# Side-chain swaps in a nanobody against a small secreted fungal protein

The site on this small secreted protein from Leotiomyceta mixes exposed strand backbone, hydrophobic side chains and charges of both signs. A binder must displace water from this surface while replacing the hydrogen bonds that the water provided. The structures described here are computed, and computation, not experiment, also decides whether a change strengthens binding, weakens it or leaves it alone.

Target sequence: MKFFLLVAAVAVPALAMPEAEGVSLNPRDKVKLNQYRTLDDCEHDRNILFHAAPVSGKCYELDGQTGAFFYNTGGYLRSHSFDDHGCGGTSHKLQRYTGRCVERGSQNSVKMW

Starting nanobody: QVQLVESGGGLVQAGGSLRLACIASGRTSSIPATAWFRQAPGKEREFVAAIRWSSGSTYYGESVKGRFTISRDNAKNTVYLQMNRLKPEDTAVYFCAAAYIGYARNTEEEDYNFWGQGTQVTVSS

Co-folded model of the target and the binder:
Amino acid sequence: MKFFLLVAAVAVPALAMPEAEGVSLNPRDKVKLNQYRTLDDCEHDRNILFHAAPVSGKCYELDGQTGAFFYNTGGYLRSHSFDDHGCGGTSHKLQRYTGRCVERGSQNSVKMW
Amino acid sequence: QVQLVESGGGLVQAGGSLRLACIASGRTSSIPATAWFRQAPGKEREFVAAIRWSSGSTYYGESVKGRFTISRDNAKNTVYLQMNRLKPEDTAVYFCAAAYIGYARNTEEEDYNFWGQGTQVTVSS
Repeated sequence: MKFFLLVAAVAVPALAMPEAEGVSLNPRDKVKLNQYRTLDDCEHDRNILFHAAPVSGKCYELDGQTGAFFYNTGGYLRSHSFDDHGCGGTSHKLQRYTGRCVERGSQNSVKMW
Repeated sequence: QVQLVESGGGLVQAGGSLRLACIASGRTSSIPATAWFRQAPGKEREFVAAIRWSSGSTYYGESVKGRFTISRDNAKNTVYLQMNRLKPEDTAVYFCAAAYIGYARNTEEEDYNFWGQGTQVTVSS
């Protein structure tokens, strides 16, 4: 009886979005960290240098060529940037957003969790 | 720690001009953006203009676009707001603000970490 209801959990799954083939984007649901040479490139989503779907708790380095990055917390992760590599040094809380471009400034790494 | 001090406010007739200055002191080397906000009596604080430290890029609120110009003097750690063709509805306390995160558009109050005490601008009809 209860296990029969557990089979209905199949209706839950992550299956909700995914069967829509080619659908890769819902700004609120997609965790992203994309790197660009300039803020202008970031704002227009062009000439991307690197992209990632950040893993919770993993530190991501900003490349030496990176002048700006786009981050999306999915609306539920915390995000900090850090002055030092390896998510060390002074940390800066980034506002929780479903997508925003940031000028690199003094930042060298980013973590979400 | 950054301190911001505004100056240049005062009384001016409609159609006139005024130049505000925002002088930053303290740890100013990490300020990617500086902005002006204003608050009229009984209203919420409103975004006026912002300037990015690195590029000098500027952004304006719709109500002031074309009339106000934000600029900066890096040597003096000073940001200016040139206000031309002033209207009575520009009457407000003007606040300088600075952010340590350089978002593409720093138009929200919560984007800013440091605030001045404000300077009064009164535009008479």

Residues are numbered sequentially along each chain, without an antibody numbering scheme. The starting nanobody engages mainly through its CDR3 loop, where Gly102 and Ala104 pair backbone to backbone with target strand residues Glu103 and Cys101. From CDR2, Arg52 and Ser54 also reach target Glu103.

## Proline in place of Tyr100

This CDR3 variant scores level with the starting design and is not kept. Tyr100 only grazes target His92, and proline makes no lasting contact. The backbone hydrogen bond from binder Arg105 to target Arg100 also disappears, yet the tyrosine ring seems dispensable.

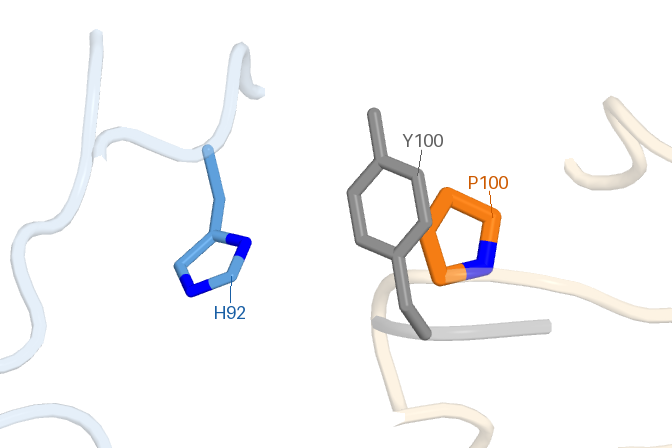
Proline in place of Tyr100 near target His92, with the old side chain gray, the new one orange and target residues blue. The close-ups each come from a single predicted structure, whose polar contacts are dashed; the text follows the consensus of the predictions, so the two can differ.

## Tyrosine in place of Arg105 and leucine in place of Thr107

These CDR3 swaps give a far poorer predicted binder, with no reliable pose. Originally, Arg105 bonds through its backbone to target Arg100, while Thr107 has no stable contact. Removing a positive charge near target Glu43 may hurt, but the two swaps cannot be separated.

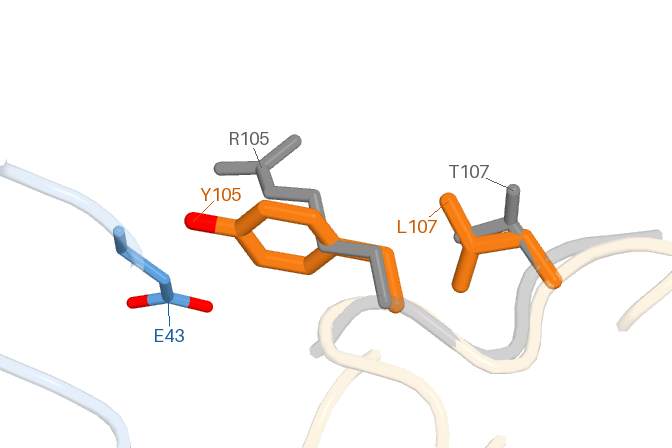
Tyrosine in place of Arg105 and leucine in place of Thr107, with target Glu43.

## Tyrosine in place of Gly102 and glutamine in place of Arg105

The variant scores far below the starting design and cannot be placed confidently. Both original residues bond to the target through backbone atoms. An aromatic ring replacing glycine could crowd the pairing with target Glu103, although the lost arginine may also contribute.

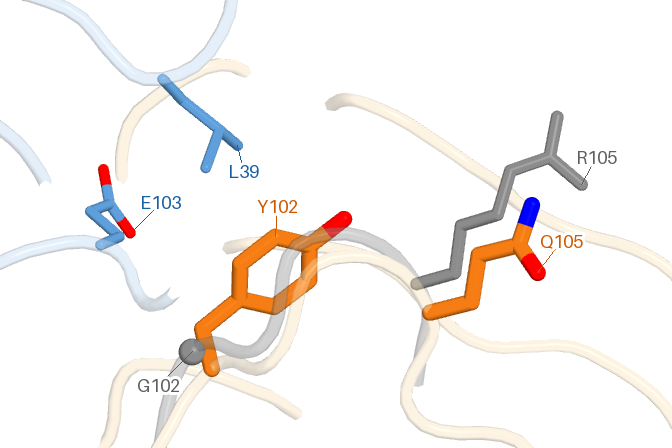
Tyrosine in place of Gly102 and glutamine in place of Arg105, with target Leu39 and Glu103.

## Tryptophan in place of Tyr103 and leucine in place of Ala104

Predicted binding falls sharply, and the pose becomes uncertain. Tyr103 normally lies against target Tyr71, Gln95, Arg100 and Val102 and hydrogen-bonds to the Gln95 backbone. Ala104 nestles against target Leu39, Glu43 and Cys101. Enlarging both residues probably overfills this central patch.

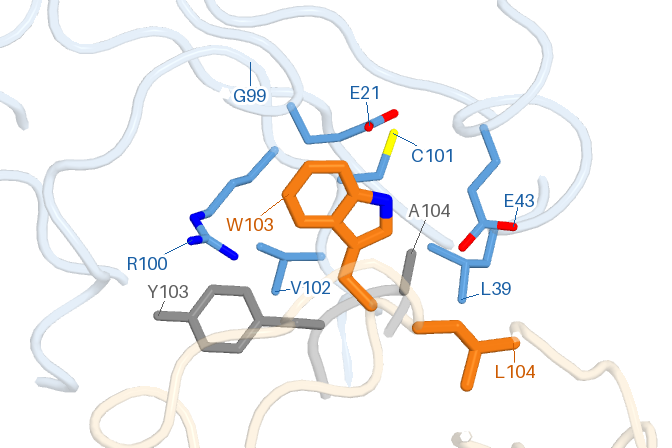
Tryptophan in place of Tyr103 and leucine in place of Ala104, with target residues including Leu39, Glu43, Arg100 and Val102.

## Leucine in place of Gly102 and tyrosine in place of Arg105

This pair scores below the starting design. Without a trustworthy pose, the fate of the backbone bonds to target Glu103 and Arg100 is unknown. Added bulk at 102 and lost charge at 105 are both plausible causes.

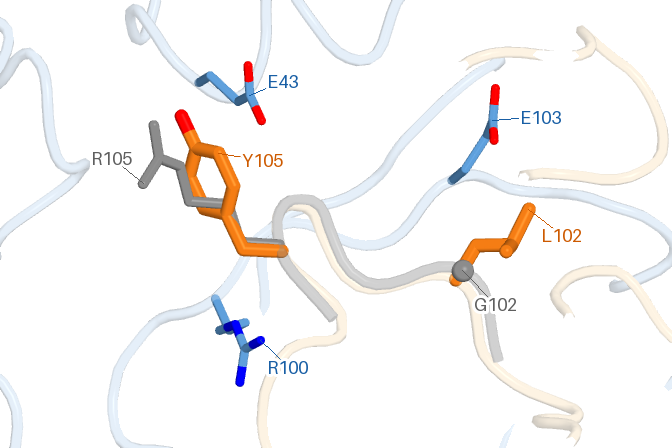
Leucine in place of Gly102 and tyrosine in place of Arg105, with target Glu43, Arg100 and Glu103.

## Alanine in place of Ile101

This swap alone makes a much poorer predicted binder, lacking a dependable pose. Ile101, in CDR3, rests against target His92 and Leu94. A methyl group covers much less surface, suggesting that this hydrophobic contact anchors the loop.

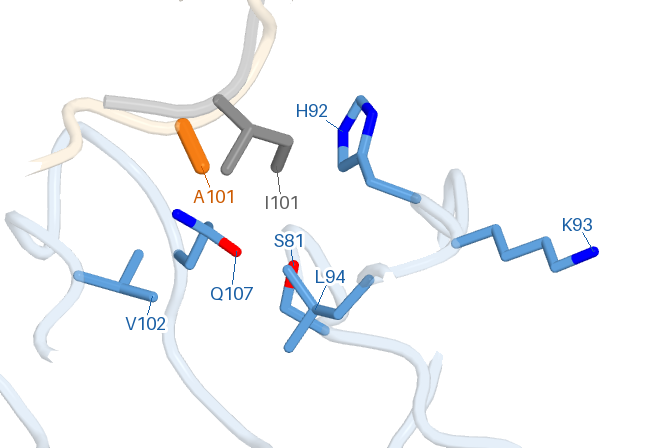
Alanine in place of Ile101, with target residues including His92, Leu94 and Val102.

## Arginine in place of Trp53 and alanine in place of Gly102

Together these score above the starting design, giving the best design so far. Ala102 keeps the backbone bond to target Glu103 and adds packing against it, while binder Ala104 stops packing against target Cys101. Neither residue at CDR2 position 53 holds a contact, and the gain cannot be assigned to one swap.

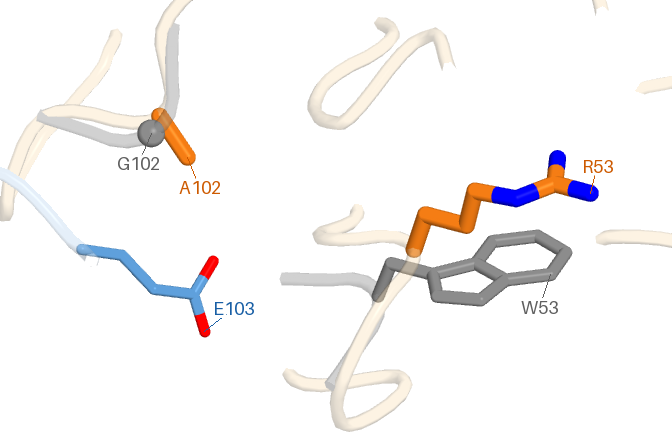
Arginine in place of Trp53 and alanine in place of Gly102, with target Glu103.

## Valine in place of Tyr100

Valine yields a better predicted binder and is carried forward. It gives up the tyrosine's contact with target His92, but binder Arg52, Tyr103 and Ala104 gain packing against target Leu39, Tyr97 and Cys101, respectively. The benefit appears indirect: valine may support the loop's shape in a way that tyrosine and proline do not.

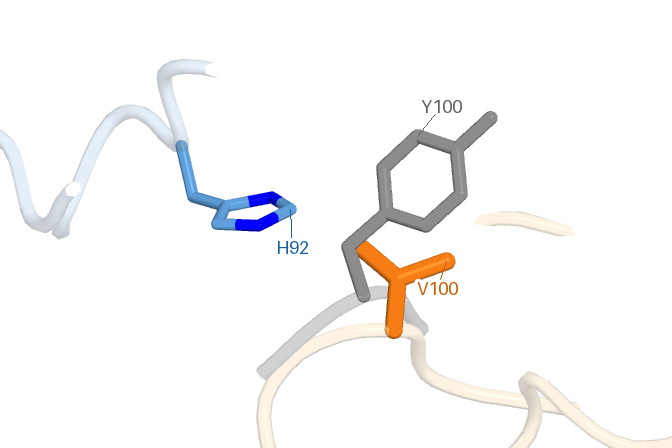
Valine in place of Tyr100, with target His92.

## Aspartate in place of Tyr103 and valine in place of Ala104

This variant scores far below the best design so far and has no convincing pose. Aspartate cannot reproduce the ring's broad contact, which now includes target Tyr97. Branched valine may also crowd the backbone bonds from position 104 to target Arg100 and Cys101.

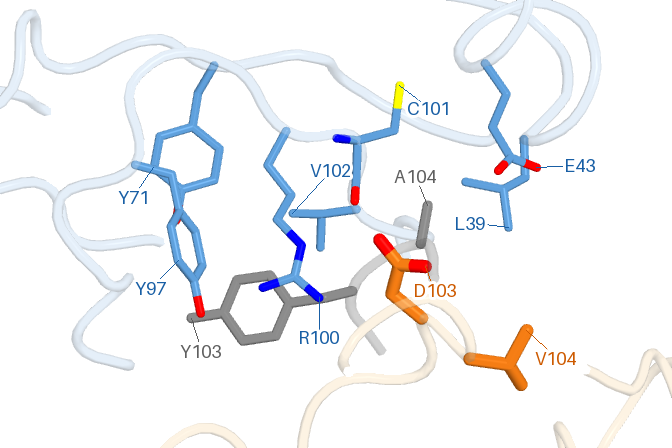
Aspartate in place of Tyr103 and valine in place of Ala104, laid onto the earlier pose beside target residues including Tyr71, Tyr97 and Cys101.

## Tyrosine in place of Ser54 and leucine in place of Ala102

The result is a poorer predicted binder. Tyr54 loses the serine's hydrogen bond to target Glu103, whereas Leu102 keeps its backbone bond and packs against that glutamate, so leucine can fit. Binder Arg52 trades target Leu39 for a salt bridge with Glu103, and binder Arg105 loses its bond to target Arg100. Either swap could be responsible.

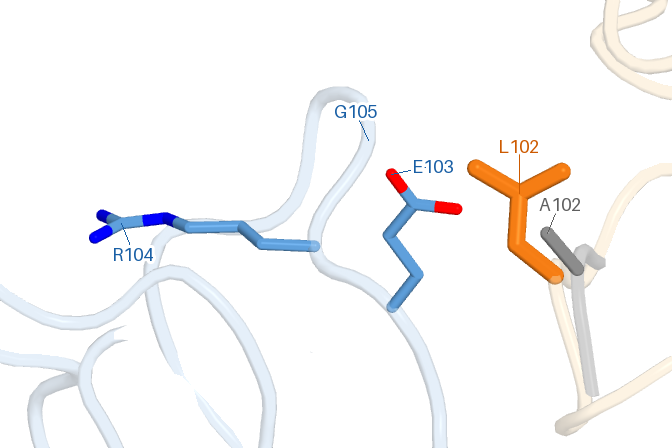
Leucine in place of Ala102, with target Glu103, Arg104 and Gly105.

## Asparagine in place of Arg105

Asparagine scores below the best design so far, in which Arg105 forms a salt bridge with target Glu43. The neutral amide loses that bridge while preserving the backbone bond to target Arg100, and binder Tyr103 loses target Tyr97. Arginine's charge and reach probably matter, consistent with the earlier swaps here.

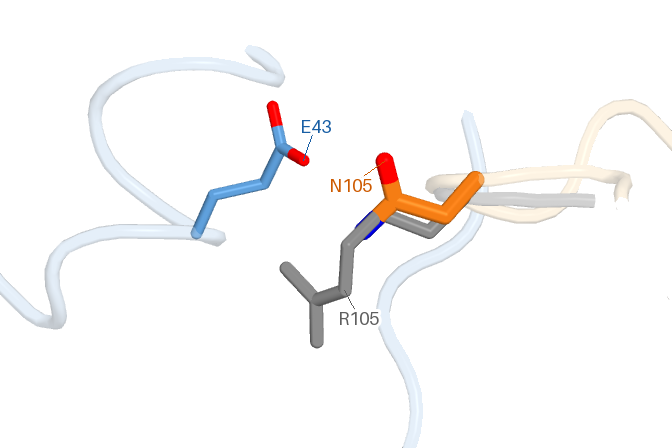
Asparagine in place of Arg105, with target Glu43.

## Lysine in place of Arg52

Despite conserving charge, this swap lowers predicted binding. Lysine forms a salt bridge with target Glu103 but lacks arginine's packing against target Leu39. Binder Tyr103 and Arg105 also lose target Tyr97 and Glu43, respectively. Arginine's flat guanidinium group may help seat the interface.

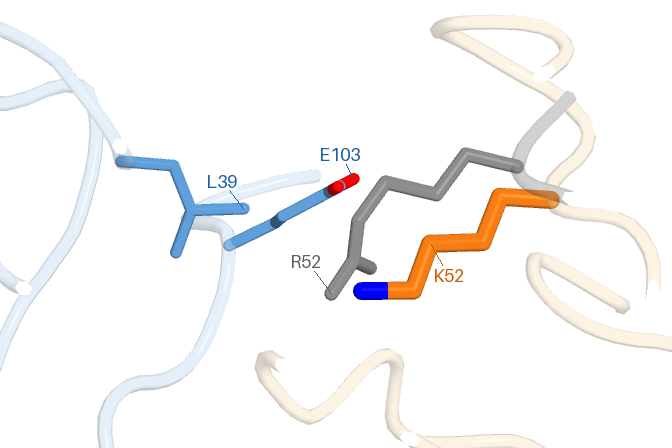
Lysine in place of Arg52, with target Leu39 and Glu103.

## Glycine in place of Ala102 and threonine in place of Asp111

This combination scores above the best design so far and replaces it. Glycine retains the backbone bond to target Glu103. In CDR3, Thr111 packs against target Gln95, giving up aspartate's hydrogen bond to target Tyr97 and salt bridge with target Arg100. Binder Glu108 now bridges to Arg100, and binder Arg52 to Glu103. These new pairings may explain the gain, though neither swap is tested alone.

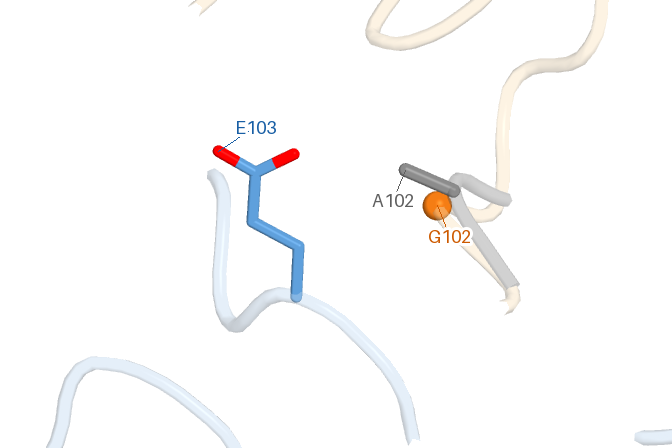
Glycine in place of Ala102, with target Glu103.

## Valine in place of Ile101 and arginine in place of Gly102

A far poorer predicted binder results, with no credible pose. Valine shortens the side chain covering target His92 and Leu94, while arginine adds bulk beside the backbone bond to target Glu103. Either could outweigh any attraction between arginine and glutamate.

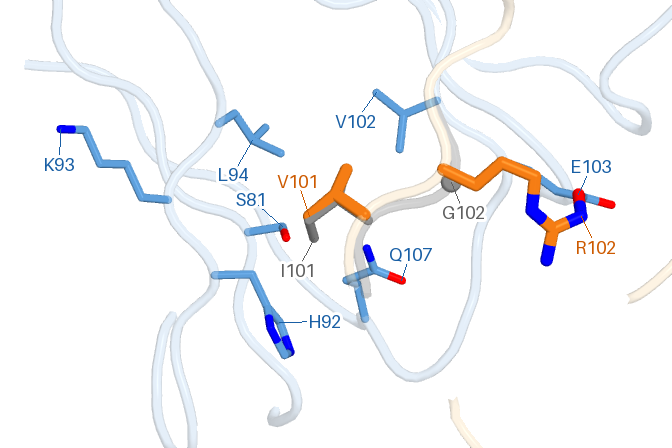
Valine in place of Ile101 and arginine in place of Gly102, with target residues including His92, Leu94 and Glu103.

## Threonine in place of Ala104 and leucine in place of Thr111

These swaps score far below the best design so far. Thr104 still touches target Leu39, Glu43 and Cys101 but loses both backbone bonds, and Leu111 retains the contact with target Gln95. Binder Ile101 gains packing against target Val102, but binder Arg105 approaches the like charge of target Arg100. Branching at 104 may pry the backbones apart, although leucine's share is unresolved.

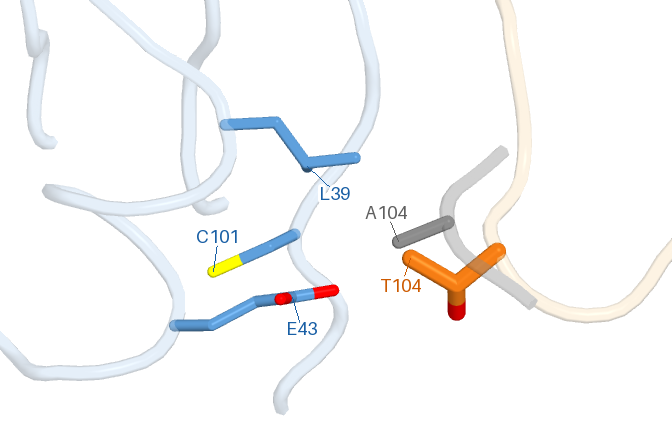
Threonine in place of Ala104, with target Leu39, Glu43 and Cys101.

## Aspartate in place of Asn113

Predicted binding is essentially unchanged, and the swap is not retained. Neither residue at this CDR3 position engages the target steadily, which may explain the tolerance, though binder Thr111 loses its contact with target Gln95.

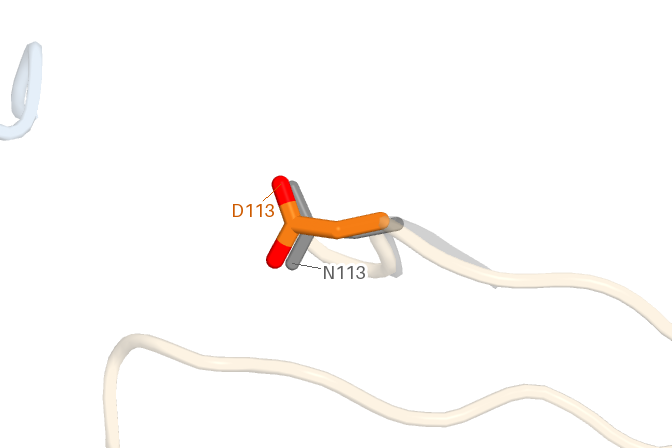
Aspartate in place of Asn113, with no target residue close enough to draw.

## Methionine in place of Asn106 and leucine in place of Glu108

The variant is a much poorer predicted binder, and its pose shifts. Asn106 only brushes target Arg100, whereas Glu108 forms a salt bridge with it and lies against target Tyr97. Neither hydrophobic replacement holds a contact. Binder Tyr103 loses packing against target Tyr71 and Arg100, and binder Arg52 leaves target Leu39. The missing salt bridge is a plausible but unisolated cause.

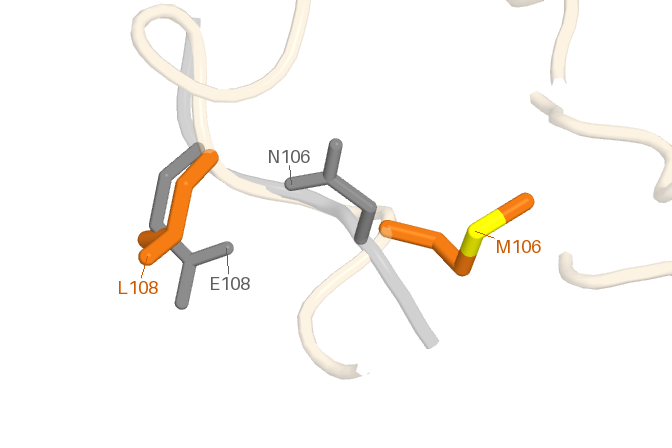
Methionine in place of Asn106 and leucine in place of Glu108, with the old binder laid onto the new pose and no target residue close enough to draw.

## What the target asks of a binder

The best design overall carries Arg53, Val100 and Thr111, with glycine restored at 102. It is a far better predicted binder than the starting nanobody, and its interface is modelled with confidence.

Final sequence: QVQLVESGGGLVQAGGSLRLACIASGRTSSIPATAWFRQAPGKEREFVAAIRRSSGSTYYGESVKGRFTISRDNAKNTVYLQMNRLKPEDTAVYFCAAAVIGYARNTEEETYNFWGQGTQVTVSS

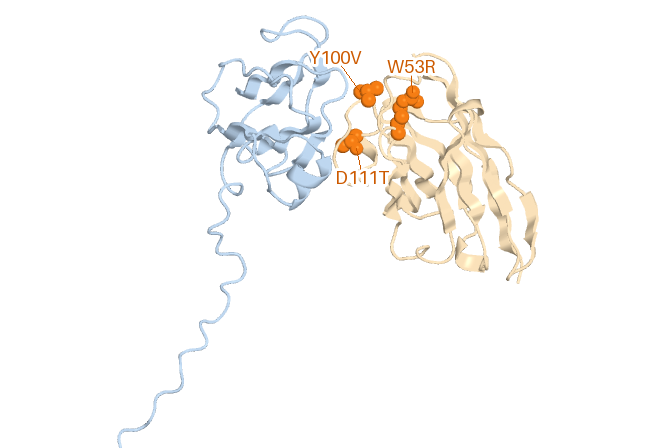
The final complex, with the target pale blue, the binder pale orange and side chains that differ from the start as orange spheres.

The predictions favor a CDR3 that pairs with the target strand through small residues: glycine or alanine at 102 and alanine at 104. Alongside them, Ile101 covers target His92 and Leu94, and Tyr103 spans the patch around target Tyr71, Tyr97 and Val102. Valine is preferred at the supporting position 100.

Around this core, the predictions favor Arg52 and Ser54 facing target Glu103, Arg105 near target Glu43, Glu108 opposite target Arg100 and Thr111 against target Gln95. They argue against shrinking Ile101 or replacing either contacting arginine. With less certainty, because those swaps come in pairs, they also disfavor bulk at 102 or 104, replacement of Tyr103 and loss of the acid at 108.